# Fitting a minibinder to an acidic helix of PhoP

How can a small protein grip a helix on which oily side chains sit right beside negative charges? Covering a leucine is usually favorable, but covering a carboxylate strips away water that something else must replace. That was the problem posed by this site on the alkaline phosphatase synthesis transcriptional regulatory protein PhoP, from Planctomycetia.

The target sequence was: MEATIVLAEDEPQLRGLYVEWLRRSGFRVHEAADGGEALAQVRAVRPDLLILDLWMPVLNGLEVVEHLARSSEAVGLRIVILSHQDDAETRLEGFSLGIADYWTKDLSLAELLARIAMVLGSPPSGPGASEAEAEVDG

The starting minibinder, 94 residues long, was: GFVEEVMRIVETYGDEEAYRRAVAYLQRYIEERAGPSERAKEAAERIARLIVRARRVINEQMPGESAEARRRALRAFVELAEEATEEEIERLRQ

This is the structural model for those sequences.
Amino acid sequence: MEATIVLAEDEPQLRGLYVEWLRRSGFRVHEAADGGEALAQVRAVRPDLLILDLWMPVLNGLEVVEHLARSSEAVGLRIVILSHQDDAETRLEGFSLGIADYWTKDLSLAELLARIAMVLGSPPSGPGASEAEAEVDG
Amino acid sequence: GFVEEVMRIVETYGDEEAYRRAVAYLQRYIEERAGPSERAKEAAERIARLIVRARRVINEQMPGESAEARRRALRAFVELAEEATEEEIERLRQ
């Protein structure tokens, strides 16, 4: 079974590099160039993992996470922020919204792949992760 | 210290009261170290919101874990909040 990733990154050369690398590694990858596209892709694709740059036009990465935290669209979705920004308050905000992890862009592509594999091997931690037990008429 | 007091607040009070008490504590903590300012008040409010929200998120994401495991996760978050607070103090001193 092939995991599906949405990769949201506004810088086109970097986005292309990540997308190509992840596809070669066996993932189904959909791309977004901004926060609005990221939300649309999550709705359309229902990915297993959203990898999300912090600084993007339309909606920044934390705004995307906040929107998803209030939405049933994020059930079962793991969210990771990938950013050059590493300050404690930004990390604090991400984790308070339920992200699975926060990675810096200084990772090699091999390290990124290893981190993705670990996140996908863990129970979902995003908004609405307690799908069948706690919710609705299930 | 910081971690013990914030943990006491978030373990003792419901969301609204915990927020108000965390803001008061954080604002005093920051202003004693960097001087009174609107930026200090704003930082206290931001960080307090994140602390109170974290309790909800931990409960949602750790429903099968022991109370002790949830408490350890909350403490780790509060330790990150202390780091964020110290970074803001440093920024305000510049």

All structures and binding effects here were computed rather than measured, and they may be mistaken.

Two binder helices faced the target. Helix 3 presented R46, L50 and R53, while helix 4 presented F77, L80, A81, E83, A84, E87 and E88. Together they covered the target from D87 to L97. Each variant carried one replacement and was compared with the reference, meaning the best design up to that point.

## The face around target L92 and S96

R53T, on binder helix 3, was predicted to impair binding severely. The arginine had hydrogen-bonded to target S96 and rested against L97, and with threonine the binder could not be placed reliably. The short, branched side chain probably lacked the reach to do either job.

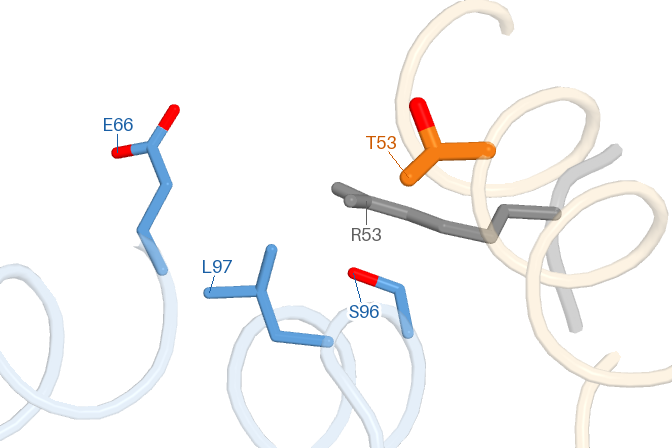
R53T near target E66, S96 and L97, with the old side chain gray, the new one orange and target residues blue. Throughout, dashed lines are the polar contacts of just the one model drawn; a bond that most other predictions lack is treated as absent in the text.

On helix 4, A81E gave a much poorer predicted binder. The alanine's methyl group had sat against target L92, whereas the variant had no dependable docked structure. Glutamate presumably brought both bulk and a poorly solvated charge up against that leucine.

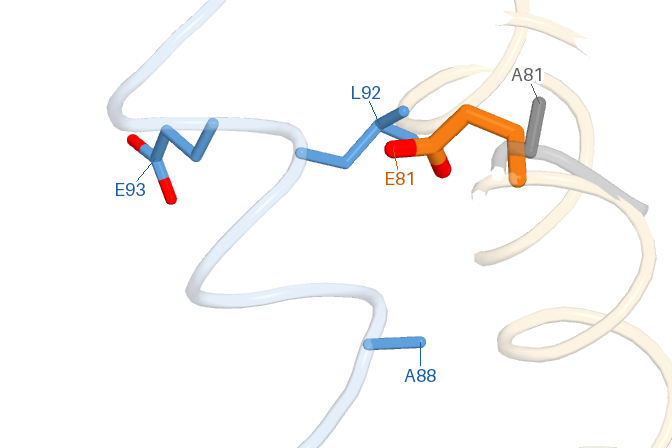
A81E laid onto the reference pose, with target A88, L92 and E93.

Tyrosine at the same position, A81Y, also caused a large loss of predicted binding. An aromatic ring can pair well with a leucine such as target L92, yet no credible complex emerged. The space filled by alanine was probably too small for it.

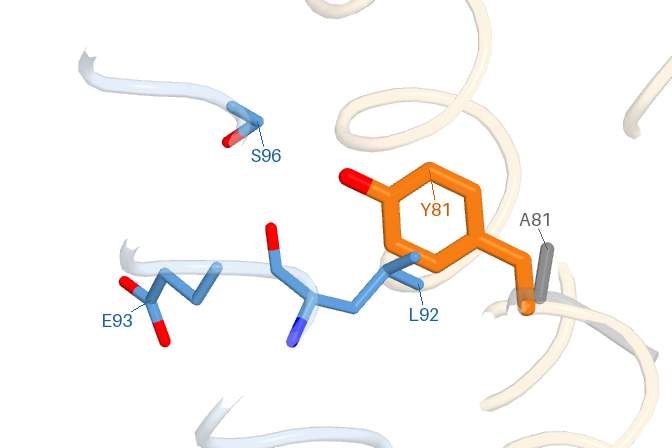
A81Y superimposed on the reference pose beside target L92, E93 and S96.

A81M was likewise a far poorer predicted binder, with no trustworthy placement. Methionine is uncharged, oily and flexible, so its failure to stand in for alanine against target L92 suggested that size alone was an obstacle.

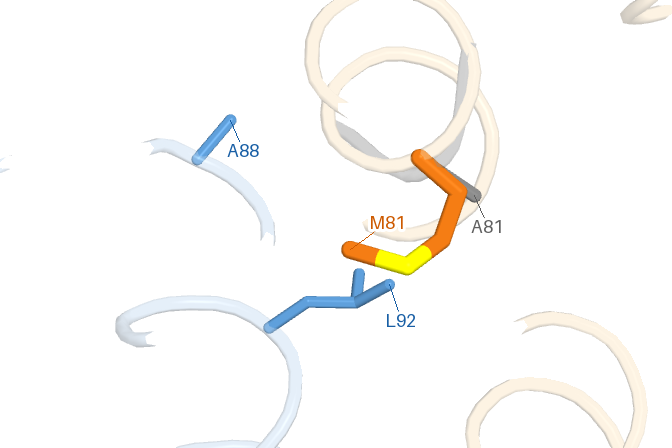
A81M overlaid on the reference pose, with target A88 and L92.

## The acidic end of the target helix and its neighbors

Back on helix 3, R46V was predicted to impair binding. The arginine had formed a salt bridge with target E89, and the variant's position became uncertain. Valine offers neither charge nor a side-chain hydrogen bond, so it likely left that carboxylate without a partner.

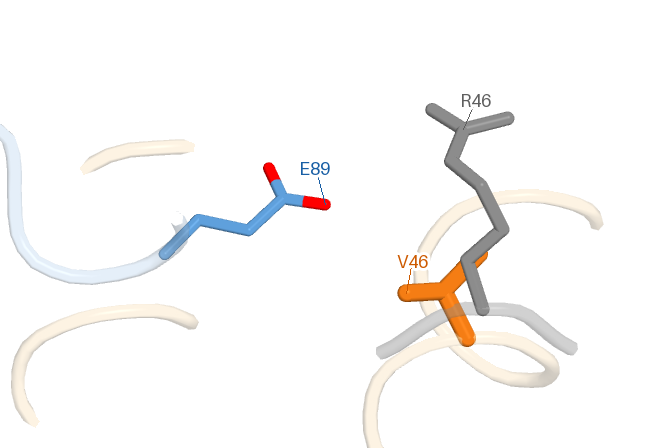
R46V and target E89.

E87R, on helix 4, made a poorer predicted binder. The glutamate had lain close to the like charge of target D87, but it had also nestled against D87 and A88 and hydrogen-bonded to the A88 backbone. Arginine yielded no reliable complex. Perhaps that hydrogen bond was worth more than relief from repulsion, since an arginine side chain cannot accept a bond from a backbone amide.

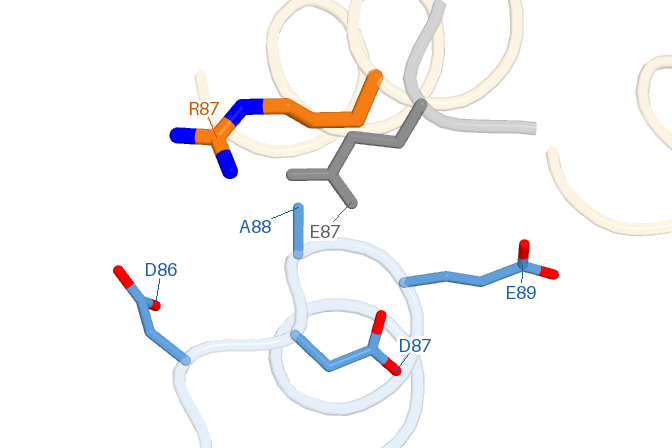
E87R among target D86, D87, A88 and E89.

With E87L, predicted binding fell sharply, and the docking was again unresolved. Leucine removed the like charge near target D87 but had no way to hydrogen-bond to the A88 backbone. Both replacements pointed to a polar spot that suited an acceptor.

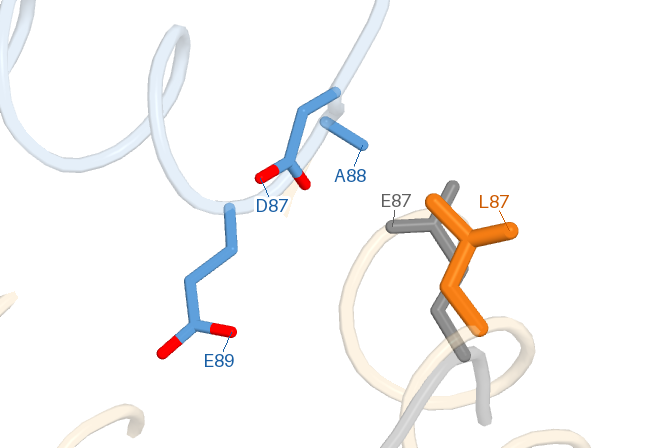
E87L beside target D87, A88 and E89.

Further back along helix 4, A81F was predicted to impair binding greatly. The snug contact between alanine and target L92 gave way to no convincing arrangement. Charged, flexible and aromatic side chains had now all fared badly here, and crowding was the simplest shared explanation.

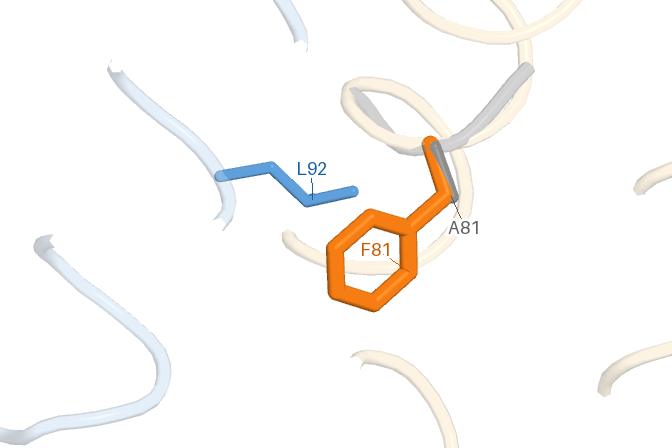
A81F laid onto the reference pose next to target L92.

E88R, on helix 4, produced a far better predicted binder and became the reference. The binder's glutamate had sat near target E89, negative against negative, and arginine formed a salt bridge with it instead. The binder also shifted, so that its R46 gained a salt bridge to target E93 and its A54 met target S96. Turning repulsion into attraction probably drove the gain, helped by the new seating.

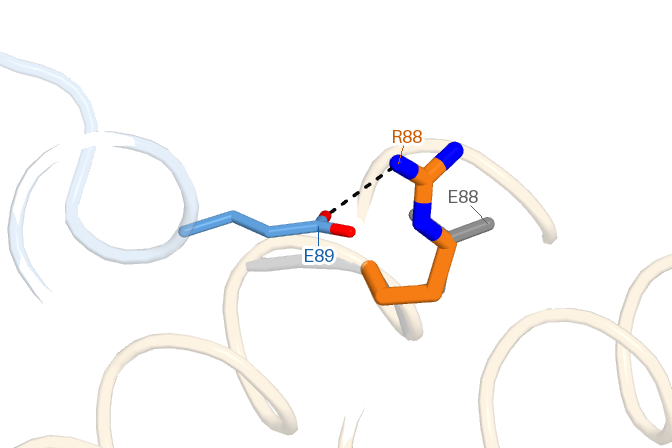
E88R with target E89, the old binder laid onto the new pose.

With R88 carried forward, A84I was predicted to impair binding severely. This helix 4 alanine had fitted against target A88 and E89, and isoleucine left no well-defined complex. As at binder position 81, the helices seemed to approach too closely for a larger side chain.

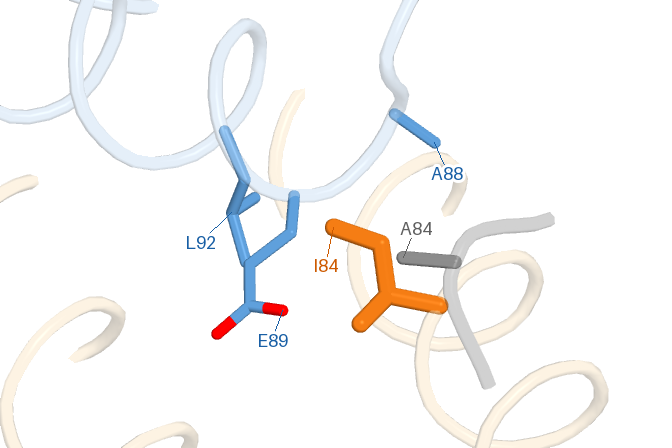
A84I near target A88, E89 and L92.

R46A was a poorer predicted binder. Salt bridges to target E89 and E93 were reduced to a glancing touch on E89. As the binder moved, its E87 gained a hydrogen bond to the target E89 backbone and its E83 left target A88. The new bond apparently did not make up for the losses.

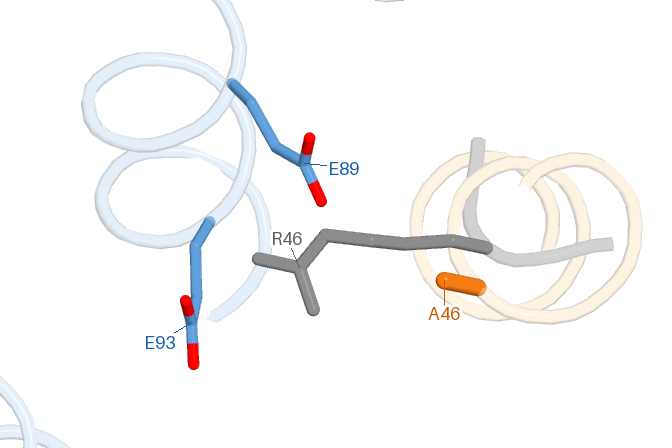
R46A with target E89 and E93.

## Helix 3 and the outer rim

M62E, in the binder loop after helix 3, left predicted binding about the same. Neither methionine nor glutamate kept a lasting contact with the target, which may explain why the change mattered little even though the binder shifted.

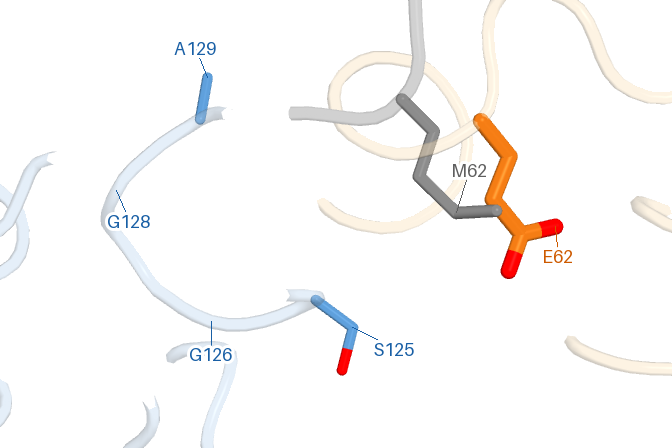
M62E with target S125, G126, G128 and A129.

R46N also made no appreciable difference to predicted binding, and arginine stayed. Asparagine traded the salt bridges to target E89 and E93 for a hydrogen bond to E89. Set beside valine and alanine, this suggested that a polar partner for E89 could suffice without a positive charge, at least with binder R88 present.

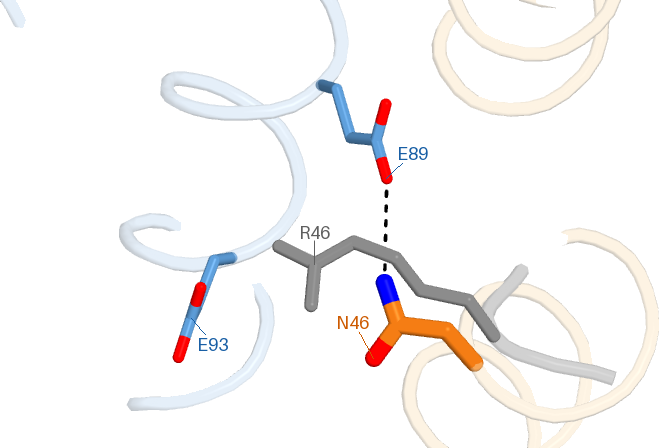
R46N beside target E89 and E93.

V57N, on helix 3, was about as good a predicted binder as the reference and was not kept. Valine had leaned on target P127, whereas asparagine, in a shifted complex, hydrogen-bonded to the backbone of target S96. The exchange of a nonpolar contact for a polar one seemed to break even.

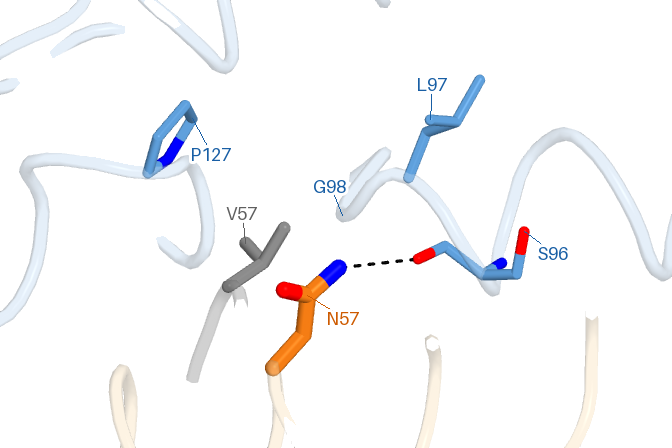
V57N near target S96, L97, G98 and P127.

V57T was predicted to improve binding, and this variant became the reference. Threonine also gave up target P127 for a hydrogen bond to the S96 backbone, so that bond alone could not explain the advantage over asparagine. This time the binder's movement brought its Q61 against target S125, with a hydrogen bond to that residue's backbone. Threonine may have suited the position because it added a hydroxyl while keeping valine's compact, branched shape.

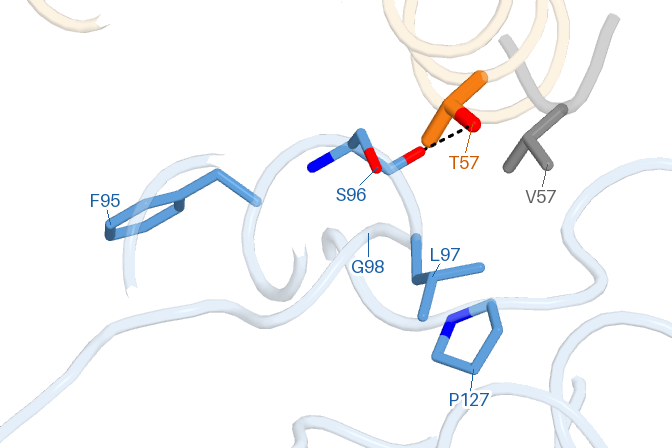
V57T among target F95, S96, L97, G98 and P127.

On the reference carrying T57 and R88, E60A had essentially no effect on predicted binding and was set aside. The helix 3 glutamate had only grazed target A129 and S130. Alanine settled against S130, while binder Q61 lost its hydrogen bond to the target S125 backbone, and these small changes may have cancelled.

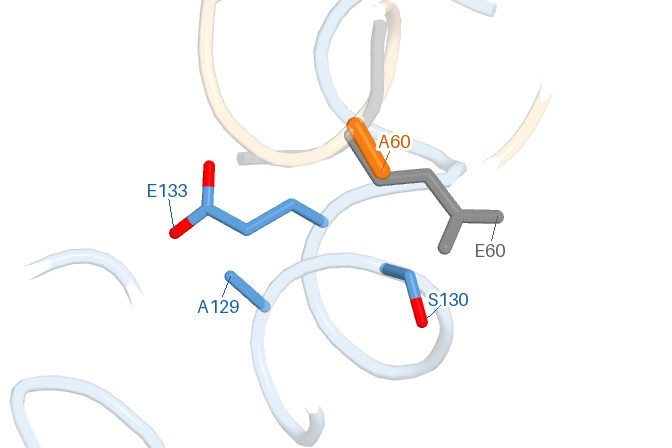
E60A with target A129, S130 and E133.

R46V, tried in this newer background, again gave a poorer predicted binder. Arginine had lain against target E89 and formed salt bridges with E89 and E93, but valine scarcely reached E89. The binder shifted, its E87 gaining a hydrogen bond to the target E89 backbone and its Q61 losing its hold on target S125 and G126. Removing the polar anchor thus seemed to disturb the far end of the interface too.

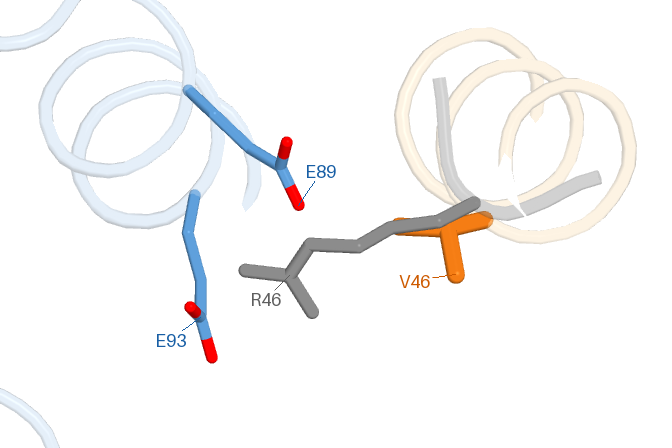
R46V next to target E89 and E93.

## The patch at target F95 and S96

A54V, on helix 3, was predicted to leave binding roughly unchanged, so alanine remained. Both side chains touched target S96. With valine, binder L50 and F77 lost contact with S96 and binder Q61 no longer rested on target S125, while binder E87 gained a hydrogen bond to the target E89 backbone. The added bulk appeared to redistribute contacts without net benefit.

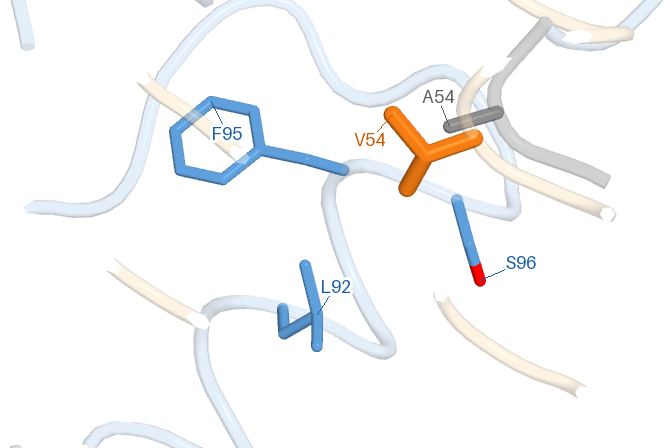
A54V near target L92, F95 and S96.

F77Q, on helix 4, gave a better predicted binder and was carried forward. Phenylalanine had covered target L92, F95 and S96, whereas glutamine met only F95. Binder T57 now rested on target S96, and binder E87 hydrogen-bonded to the target E89 backbone. Meanwhile binder L50 left target S96, binder A81 left target L92, and binder Q61 lost its bond to the target S125 backbone. These contacts did not clearly explain the gain, although a slimmer, polar side chain may have let its neighbors settle more comfortably.

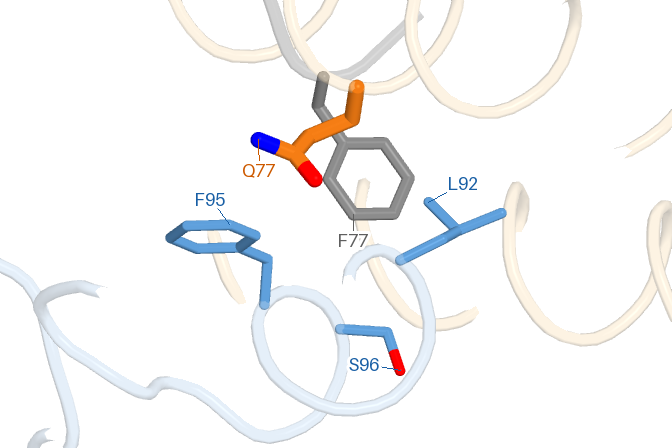
F77Q beside target L92, F95 and S96.

## The interface as a whole

The best design overall combined V57T, F77Q and E88R, and it was a far better predicted binder than the start, with a confidently modelled interface.

Its sequence was: GFVEEVMRIVETYGDEEAYRRAVAYLQRYIEERAGPSERAKEAAERIARLIVRARRTINEQMPGESAEARRRALRAQVELAEEATEERIERLRQ

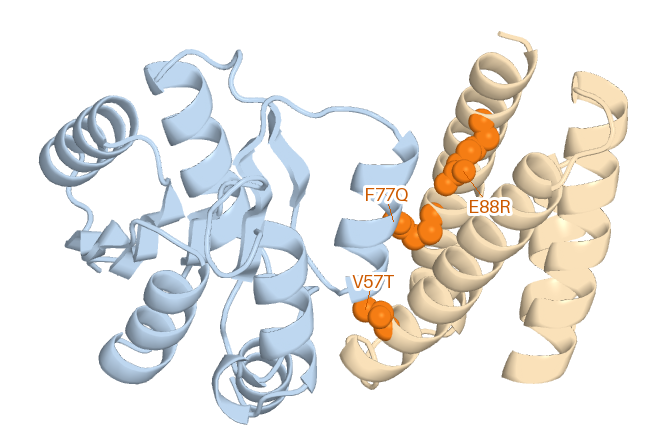
The whole final complex, with the target pale blue, the binder pale orange and the side chains that differ from the start as orange spheres.

What did this target want? The predictions favored positive or hydrogen-bonding partners for its E89, which ended up in salt bridges with binder R46, R88 and R91. Arginine was much preferred to glutamate at binder position 88. Position 46 accepted arginine or asparagine, but did worse with alanine or valine. Charge matching had limits, however: binder E87, bonded to the target backbone, was favored over arginine and leucine despite nearby target D87.

In the middle, binder L50 and L80, neither of which was varied, supplied the nonpolar cover for target L92. The predictions favored alanine at binder positions 81 and 84, where every larger side chain tried was heavily penalized, while position 54 tolerated valine.

Around target F95 and S96, they favored polar side chains of suitable shape: a long arginine at binder position 53, a compact threonine at 57, and glutamine over phenylalanine at 77. The things to avoid, by these predictions, were bulk where the helices came closest, an acid facing the side chain of target E89, and nonpolar replacements for the binder's polar anchors at 46 and 87.